Editing a minibinder against a phosphotyrosine phosphatase

Our target is a low molecular weight phosphotyrosine protein phosphatase from an arthropod.

Target sequence: MVKSVLFVCLGNICRSPIADAVFQHIIKTRDVEAQWKVDSAALIGYHTGKSPDTRARETLKKHNVLYNGKAREITKNDFLTFDYIFGMDESNIRELTNSKPSSSSAQIFLLGDFDPEGDRIIRDPYYDSGSEGFEKCYQQCVRSCNGFLDKLDKDGNLKA

Starting binder: DDDSEESEILREILEILEEIQERVEQLMEENPGDPVIRAMAKIIFRLLMIVVQKIRRQEDDDDQ

Here is the predicted structure of the unmutated complex.
């Protein structure tokens, strides 16, 4: 049975593309890629069709992580087709929760809740003048995606 | 009718905010180290988010 994850942030050009790319890389490394469908989306469609921010792309390249996705806006159908939907911060979680149809069984999680270091919020680095916030986002995504998969393997059932 | 008029106004505001965001992003690219311009960009994009969320909630109410 194939499981599915959707990573969501405000614009889908900084944080959620990194999470998407990192998760795809991790499932390949764990040899479980065939068991997962992975995607990312934005709460706001302003950047639809654009590649990730240059700093996000450079950060992923530095870590030899491939990504070729384009920004897109989340749809109501996403709540019906994805098992797990991750927000990067509390504002994302609030909007995802408010947007989820009552017929959806998707589980909405704050991605950083799975970070074993307890760094629960993945801050939006878009407005930074440099790339340090993108590296921090990358490291948080690595820890949290691994934490999620480790918990799922151990428990078979995720609880927040 | 009032809901339809409000919805049209919100979409007009959205278009204005998108234009402003484009201009502020141009300023941010031309002035990469200017913290005031970066703060402006952040504020405008957050207003854009608020308007989008308001419109989205109205569409959800109409769909029910």

Every structure and effect we discuss comes from computation, and none has been confirmed by experiment.

We begin with E22I, in the binder's first helix, where the glutamate only grazes the target's Y46. The edit is predicted to impair binding. The model cannot place this candidate with confidence, and so faint an original contact does little to explain why. The starting design remains the running best.

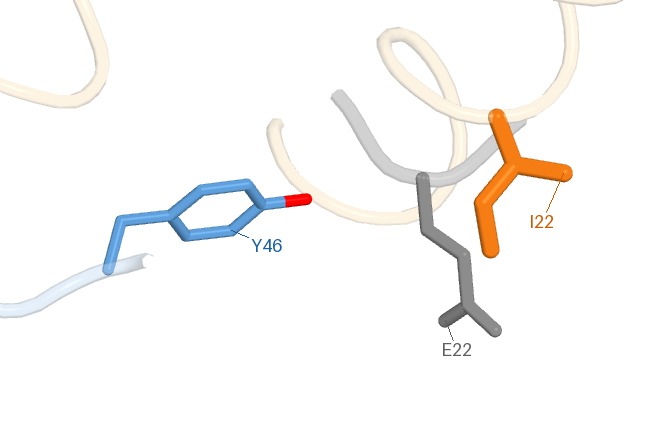
E22I beside the target's Y46, with the old side chain in gray, the new one in orange and target residues in blue. The close-ups each come from a single predicted structure, whose polar contacts are dashed; the description keeps to bonds found in a majority of the models.

Next is R38F, in the second helix. The arginine hydrogen-bonds to the backbone of the target's Y127 and D128 and rests against S129, though it also sits near the like-charged R55. Predicted affinity is lower, and no reliable pose emerges. Removing the charge repulsion apparently does not make up for putting a greasy ring beside polar backbone.

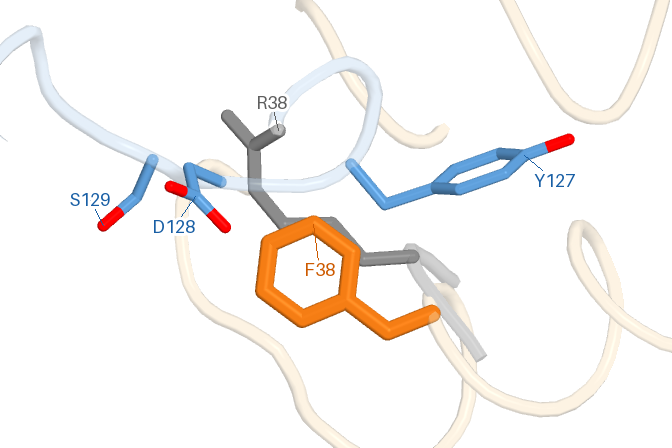
R38F with the target's Y127, D128 and S129.

Now consider F45W/R56E/R57G, all in the second helix. F45 packs against the target's L10, I44 and Y46. R56 hydrogen-bonds to the L43 backbone and forms salt bridges with E73 and E95, while R57 just brushes N98. The predicted effect is negative, with the pose left uncertain. An acid facing target acids could be repelled, and glycine could loosen the helix, but we cannot separate the edits here.

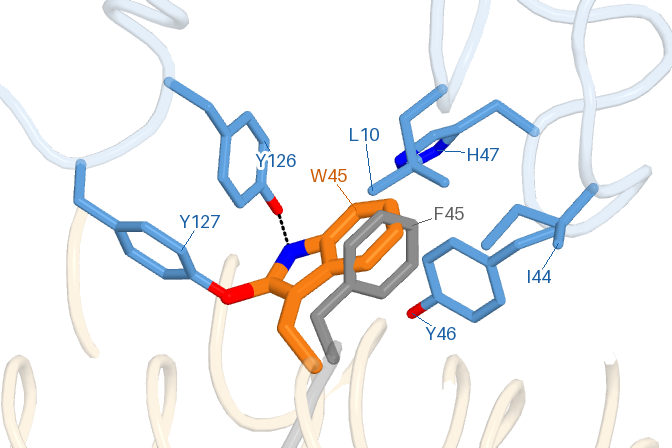
F45W, from the combined candidate, with the target's L10, I44, Y46 and Y127.

What about F45W alone, enlarging the ring that lies on the target's L10, I44 and Y46? Predicted affinity is about the same. Tryptophan keeps those partners, reaches H47 and Y127, and hydrogen-bonds to Y127, while the binder's R38 loses its bond to D128. The site seems to accept a larger aromatic without rewarding it, which points suspicion at R56E and R57G in the previous candidate. We keep phenylalanine.

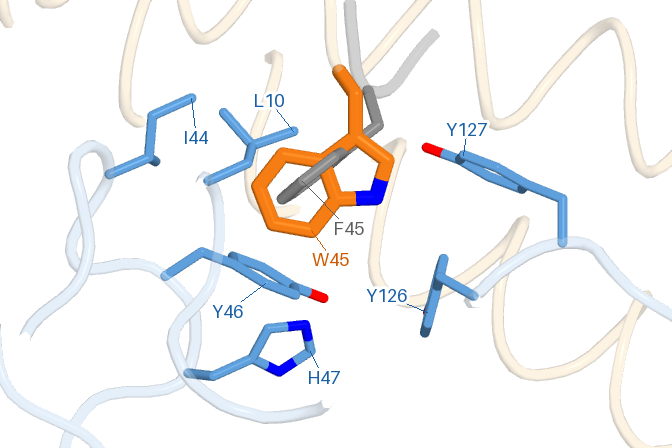
F45W with the target's L10, I44, Y46, H47 and Y127.

P32V changes a proline in the loop between the binder's helices, with no lasting contact to the target. It is computed to be unfavorable, and the docking becomes uncertain. Contacts offer no explanation, though proline's rigidity may help set the turn.

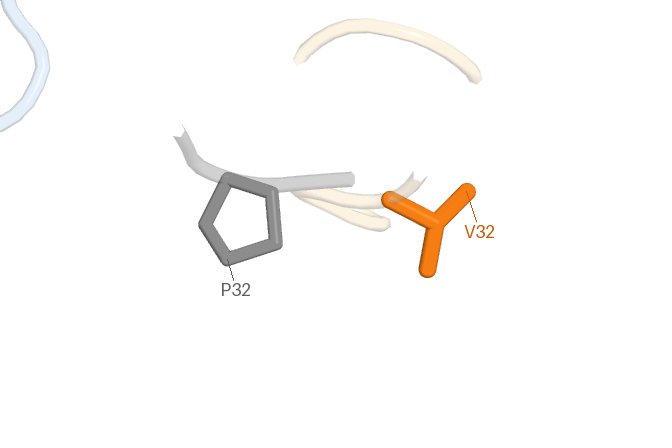
P32V, overlaid on the earlier design's pose, with no target residue near enough to draw.

With A41V we enlarge a second-helix alanine that lies against the target's Y127. This is predicted to diminish binding. The model finds no dependable arrangement, perhaps because a branched side chain crowds the tyrosine or sits less comfortably in the helix.

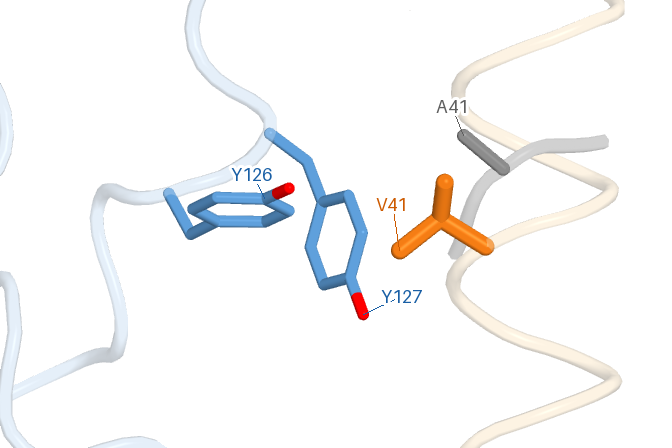
A41V with the target's Y126 and Y127.

R56S shortens the arginine that links to the target's E73, E95 and L43 backbone. Predicted affinity is lower, and the candidate has no settled pose. Serine is polar, but probably lacks the reach and charge this acidic patch calls for.

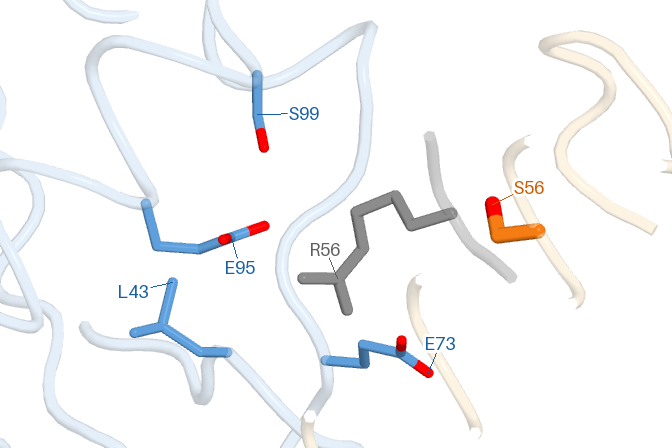
R56S with the target's L43, E73, E95 and S99.

R56F puts a bulky ring in place of that same arginine, with its salt bridges and backbone hydrogen bond. The predicted effect is again negative, and the placement unreliable. Since neither a small polar residue nor a large nonpolar one substitutes, arginine's charge and hydrogen bonding likely matter.

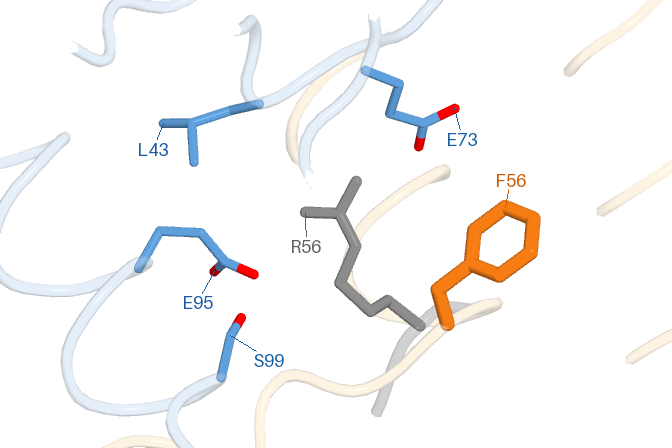
R56F, overlaid on the earlier design's pose, with the target's L43, E73 and E95.

The candidate E18A/E25P/F45I touches both helices. All the old residues pack against the target's Y46, with E25 also hydrogen-bonding to Y126 and F45 also covering L10 and I44. Together the edits are predicted to impair binding, and no trustworthy pose appears. Proline may break the first helix and the smaller side chains may uncover Y46, but no single edit can be blamed. The starting design is still the running best.

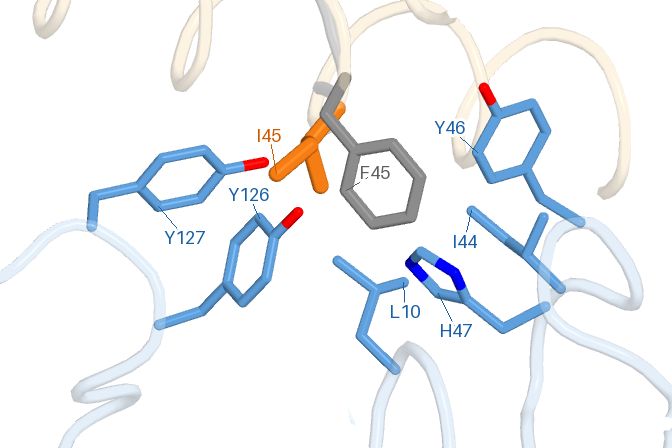
F45I, from the combined candidate overlaid on the earlier design's pose, with the target's L10, I44 and Y46.

V52T swaps a methyl for a hydroxyl on a second-helix valine that packs against the target's I44. It is predicted to improve binding and becomes the running best. Threonine itself only skims L43, I44 and E73. Elsewhere, the binder's E22 settles onto Y46, M28 and R38 meet Y127, and R38 moves away from R55, giving up its bond to D128. A hydroxyl may suit the border between nonpolar and acidic surface, or the benefit may come from this reseating.

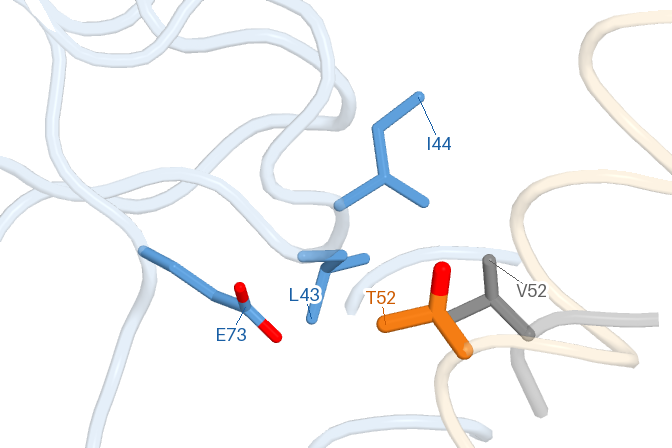
V52T with the target's L43, I44 and E73.

On that background comes E22P/R38N/M49D. E22 now packs against the target's Y46 and hydrogen-bonds to it through backbone, R38 rests on Y127, and M49, in the second helix, contacts L10, I44 and E95. Predicted affinity is much lower, with no credible pose. A proline within a helix and an acid against nonpolar residues and E95 are both plausible causes, though neither is isolated. We stay with the V52T design.

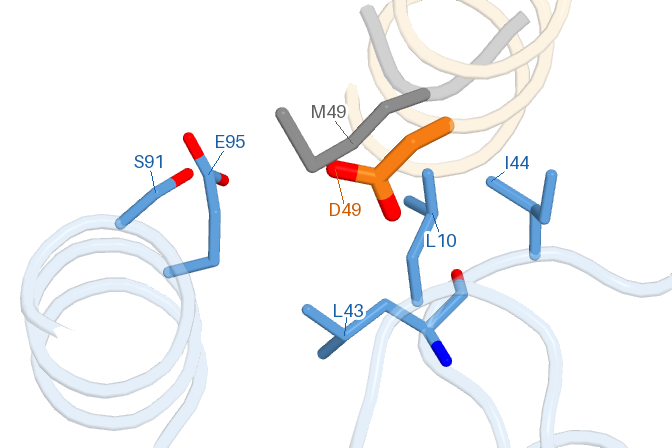
M49D, from the combined candidate overlaid on the earlier design's pose, with the target's L10, I44 and E95.

M49L replaces that methionine, lying on the target's L10, I44 and E95, with leucine. The edit is predicted to boost binding greatly, and it joins V52T in the running best. Leucine has the same partners, and the binder's D60 even loses some packing with K76, so contacts alone do not explain the gain. Perhaps the less flexible leucine fits this nonpolar spot more snugly and loses less freedom on docking.

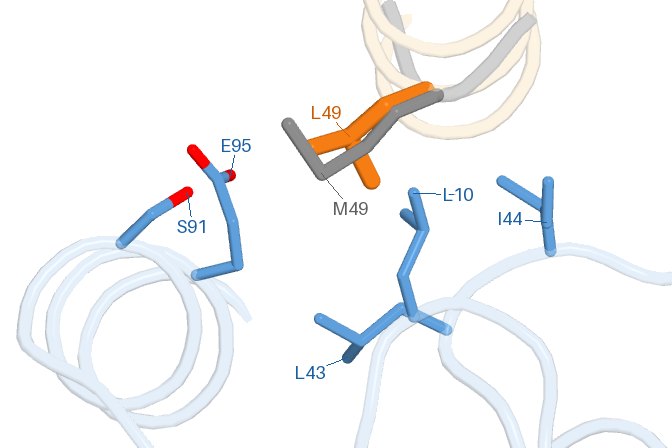
M49L with the target's L10, L43, I44 and E95.

We turn to E18V/A41W/L48V. E18 lies against the target's Y46, A41 against Y127, and L48, in the second helix, against I44 and Y46. The combination is computed to be strongly unfavorable and cannot be placed reliably. Tryptophan might crowd a spot where even valine fared poorly, and shortening L48 might leave a gap, but their shares are unknown.

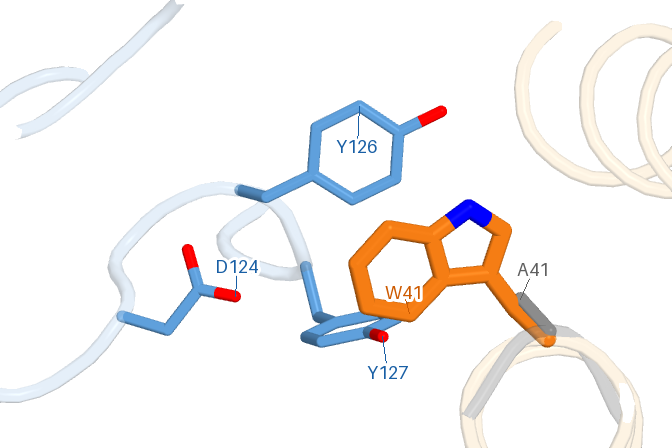
A41W, from the combined candidate overlaid on the earlier design's pose, with the target's D124, Y126 and Y127.

L49R brings a positive charge to where leucine meets the target's L10, I44 and E95. The predicted effect is strongly negative, and the pose is in doubt. Arginine could in principle pair with E95, but burying its charge against L10 and I44 probably costs more. With the earlier aspartate candidate in mind, this position appears to want a nonpolar residue. Leucine stays.

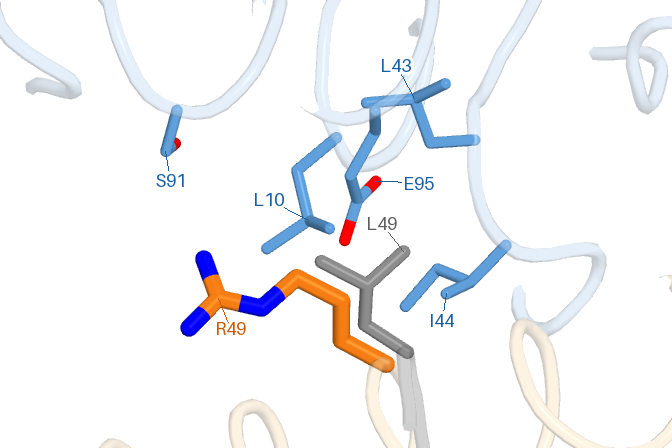
L49R with the target's L10, I44 and E95.

Near the binder's C terminus, D63I replaces an aspartate in glancing contact with the target's K76. Predicted affinity is essentially unchanged. Isoleucine touches K76 just as lightly, suggesting that this edge contributes little, and the edit is not kept.

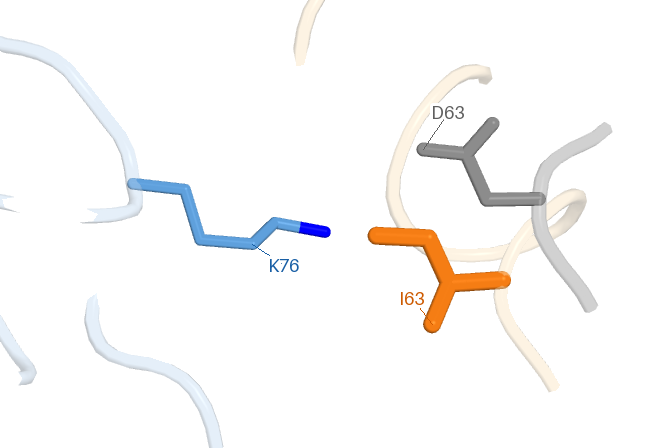
D63I with the target's K76.

E18Y puts a ring on the first helix, where glutamate packs against the target's Y46. The predicted effect is roughly neutral. Tyrosine keeps that packing and adds a hydrogen bond to the Y46 backbone, which may merely replace one with water. The running best stays as it is.

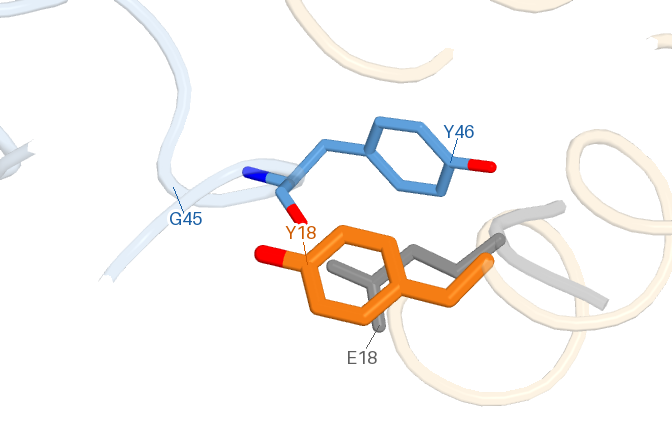
E18Y with the target's G45 and Y46.

Now take L48V by itself, trimming the leucine that rests on the target's I44 and Y46. It is predicted to diminish binding sharply, and no convincing pose is found. Valine probably cannot reach across both residues, and it favors helices less. This edit alone could account for the fate of E18V/A41W/L48V, so that candidate tells us little about its other edits.

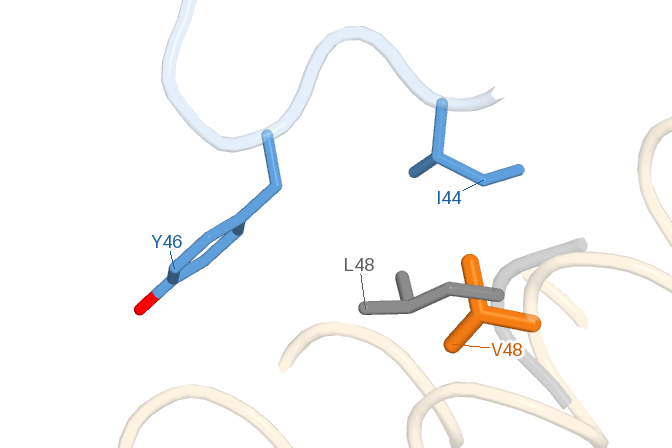
L48V with the target's I44 and Y46.

F45I removes the ring that, in the running best, touches the target's L10, I44, Y46, Y126 and Y127. Predicted affinity is lower. Isoleucine holds on to L10 and I44 but loses the tyrosines. Since tryptophan was tolerated earlier, the site seems to need a broad aromatic face as well as hydrophobicity. We retain F45.

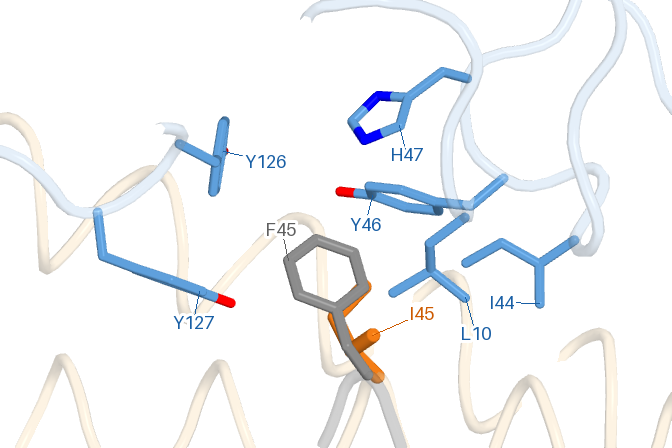
F45I with the target's L10, I44, Y46, Y126 and Y127.

Then comes E18Y/Q21A/R38K. E18 and Q21, both on the first helix, lie against the target's Y46, while R38 packs against Y127 and hydrogen-bonds to its backbone. This set is predicted to improve binding and is carried forward. Y18 and A21 both pack against Y46, K38 only brushes Y127 and S129, and the binder's F45 loses touch with L10. E18Y alone was neutral, so the gain presumably involves Q21A, R38K or their interplay with it. Alanine may steady the helix and let Y46 nestle closer, but the contacts do not settle the matter.

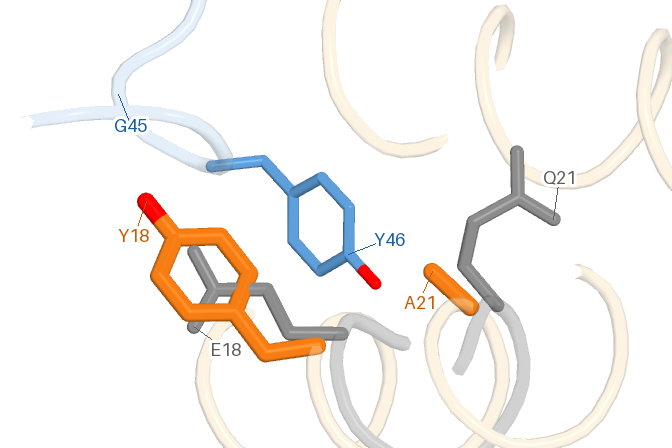
E18Y and Q21A with the target's G45 and Y46.

That last candidate is the best overall. It carries E18Y/Q21A/R38K/M49L/V52T, has a confidently modelled interface, and is predicted to bind far better than the starting design.

Final binder: DDDSEESEILREILEILYEIAERVEQLMEENPGDPVIKAMAKIIFRLLLIVTQKIRRQEDDDDQ

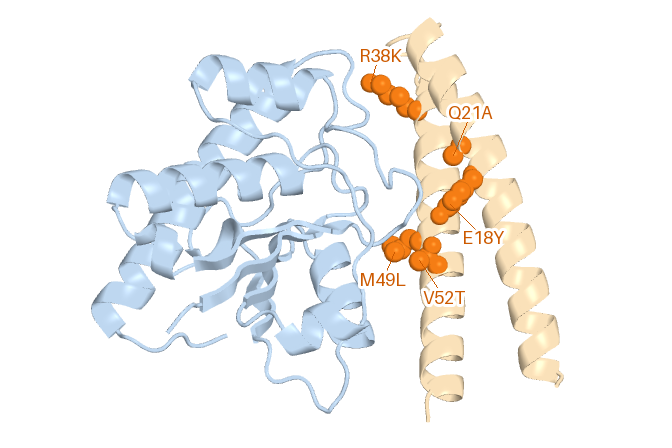
The whole final complex, with the target in pale blue, the binder in pale orange and side chains that differ from the start as orange spheres.

So what does this target want? The predictions favor a nonpolar center on the binder's second helix: an aromatic at 45 reaching the target's I44, Y46, Y126 and Y127, leucine at 48 over I44 and Y46, and leucine at 49 against L10 and I44. Beside these, they favor a small alanine at 41 against Y127, threonine at 52, and arginine at 56 facing the acidic patch around E73. On the first helix, Y18, A21, E22 and E25 surround the target's Y46, with E25 and M28 extending to Y126. Lysine at 38 is favored only as tested, together with Y18 and A21.

The predictions argue against charge at 49, valine at 41 or 48, isoleucine at 22 or 45, phenylalanine at 38, and giving up R56 or the loop's P32. Prolines within the helices are also suspect, though they appear only in combinations. Added hydrogen bonds do not by themselves raise predicted affinity here, and the largest computed gain comes from changing the shape of a nonpolar side chain that is already in contact.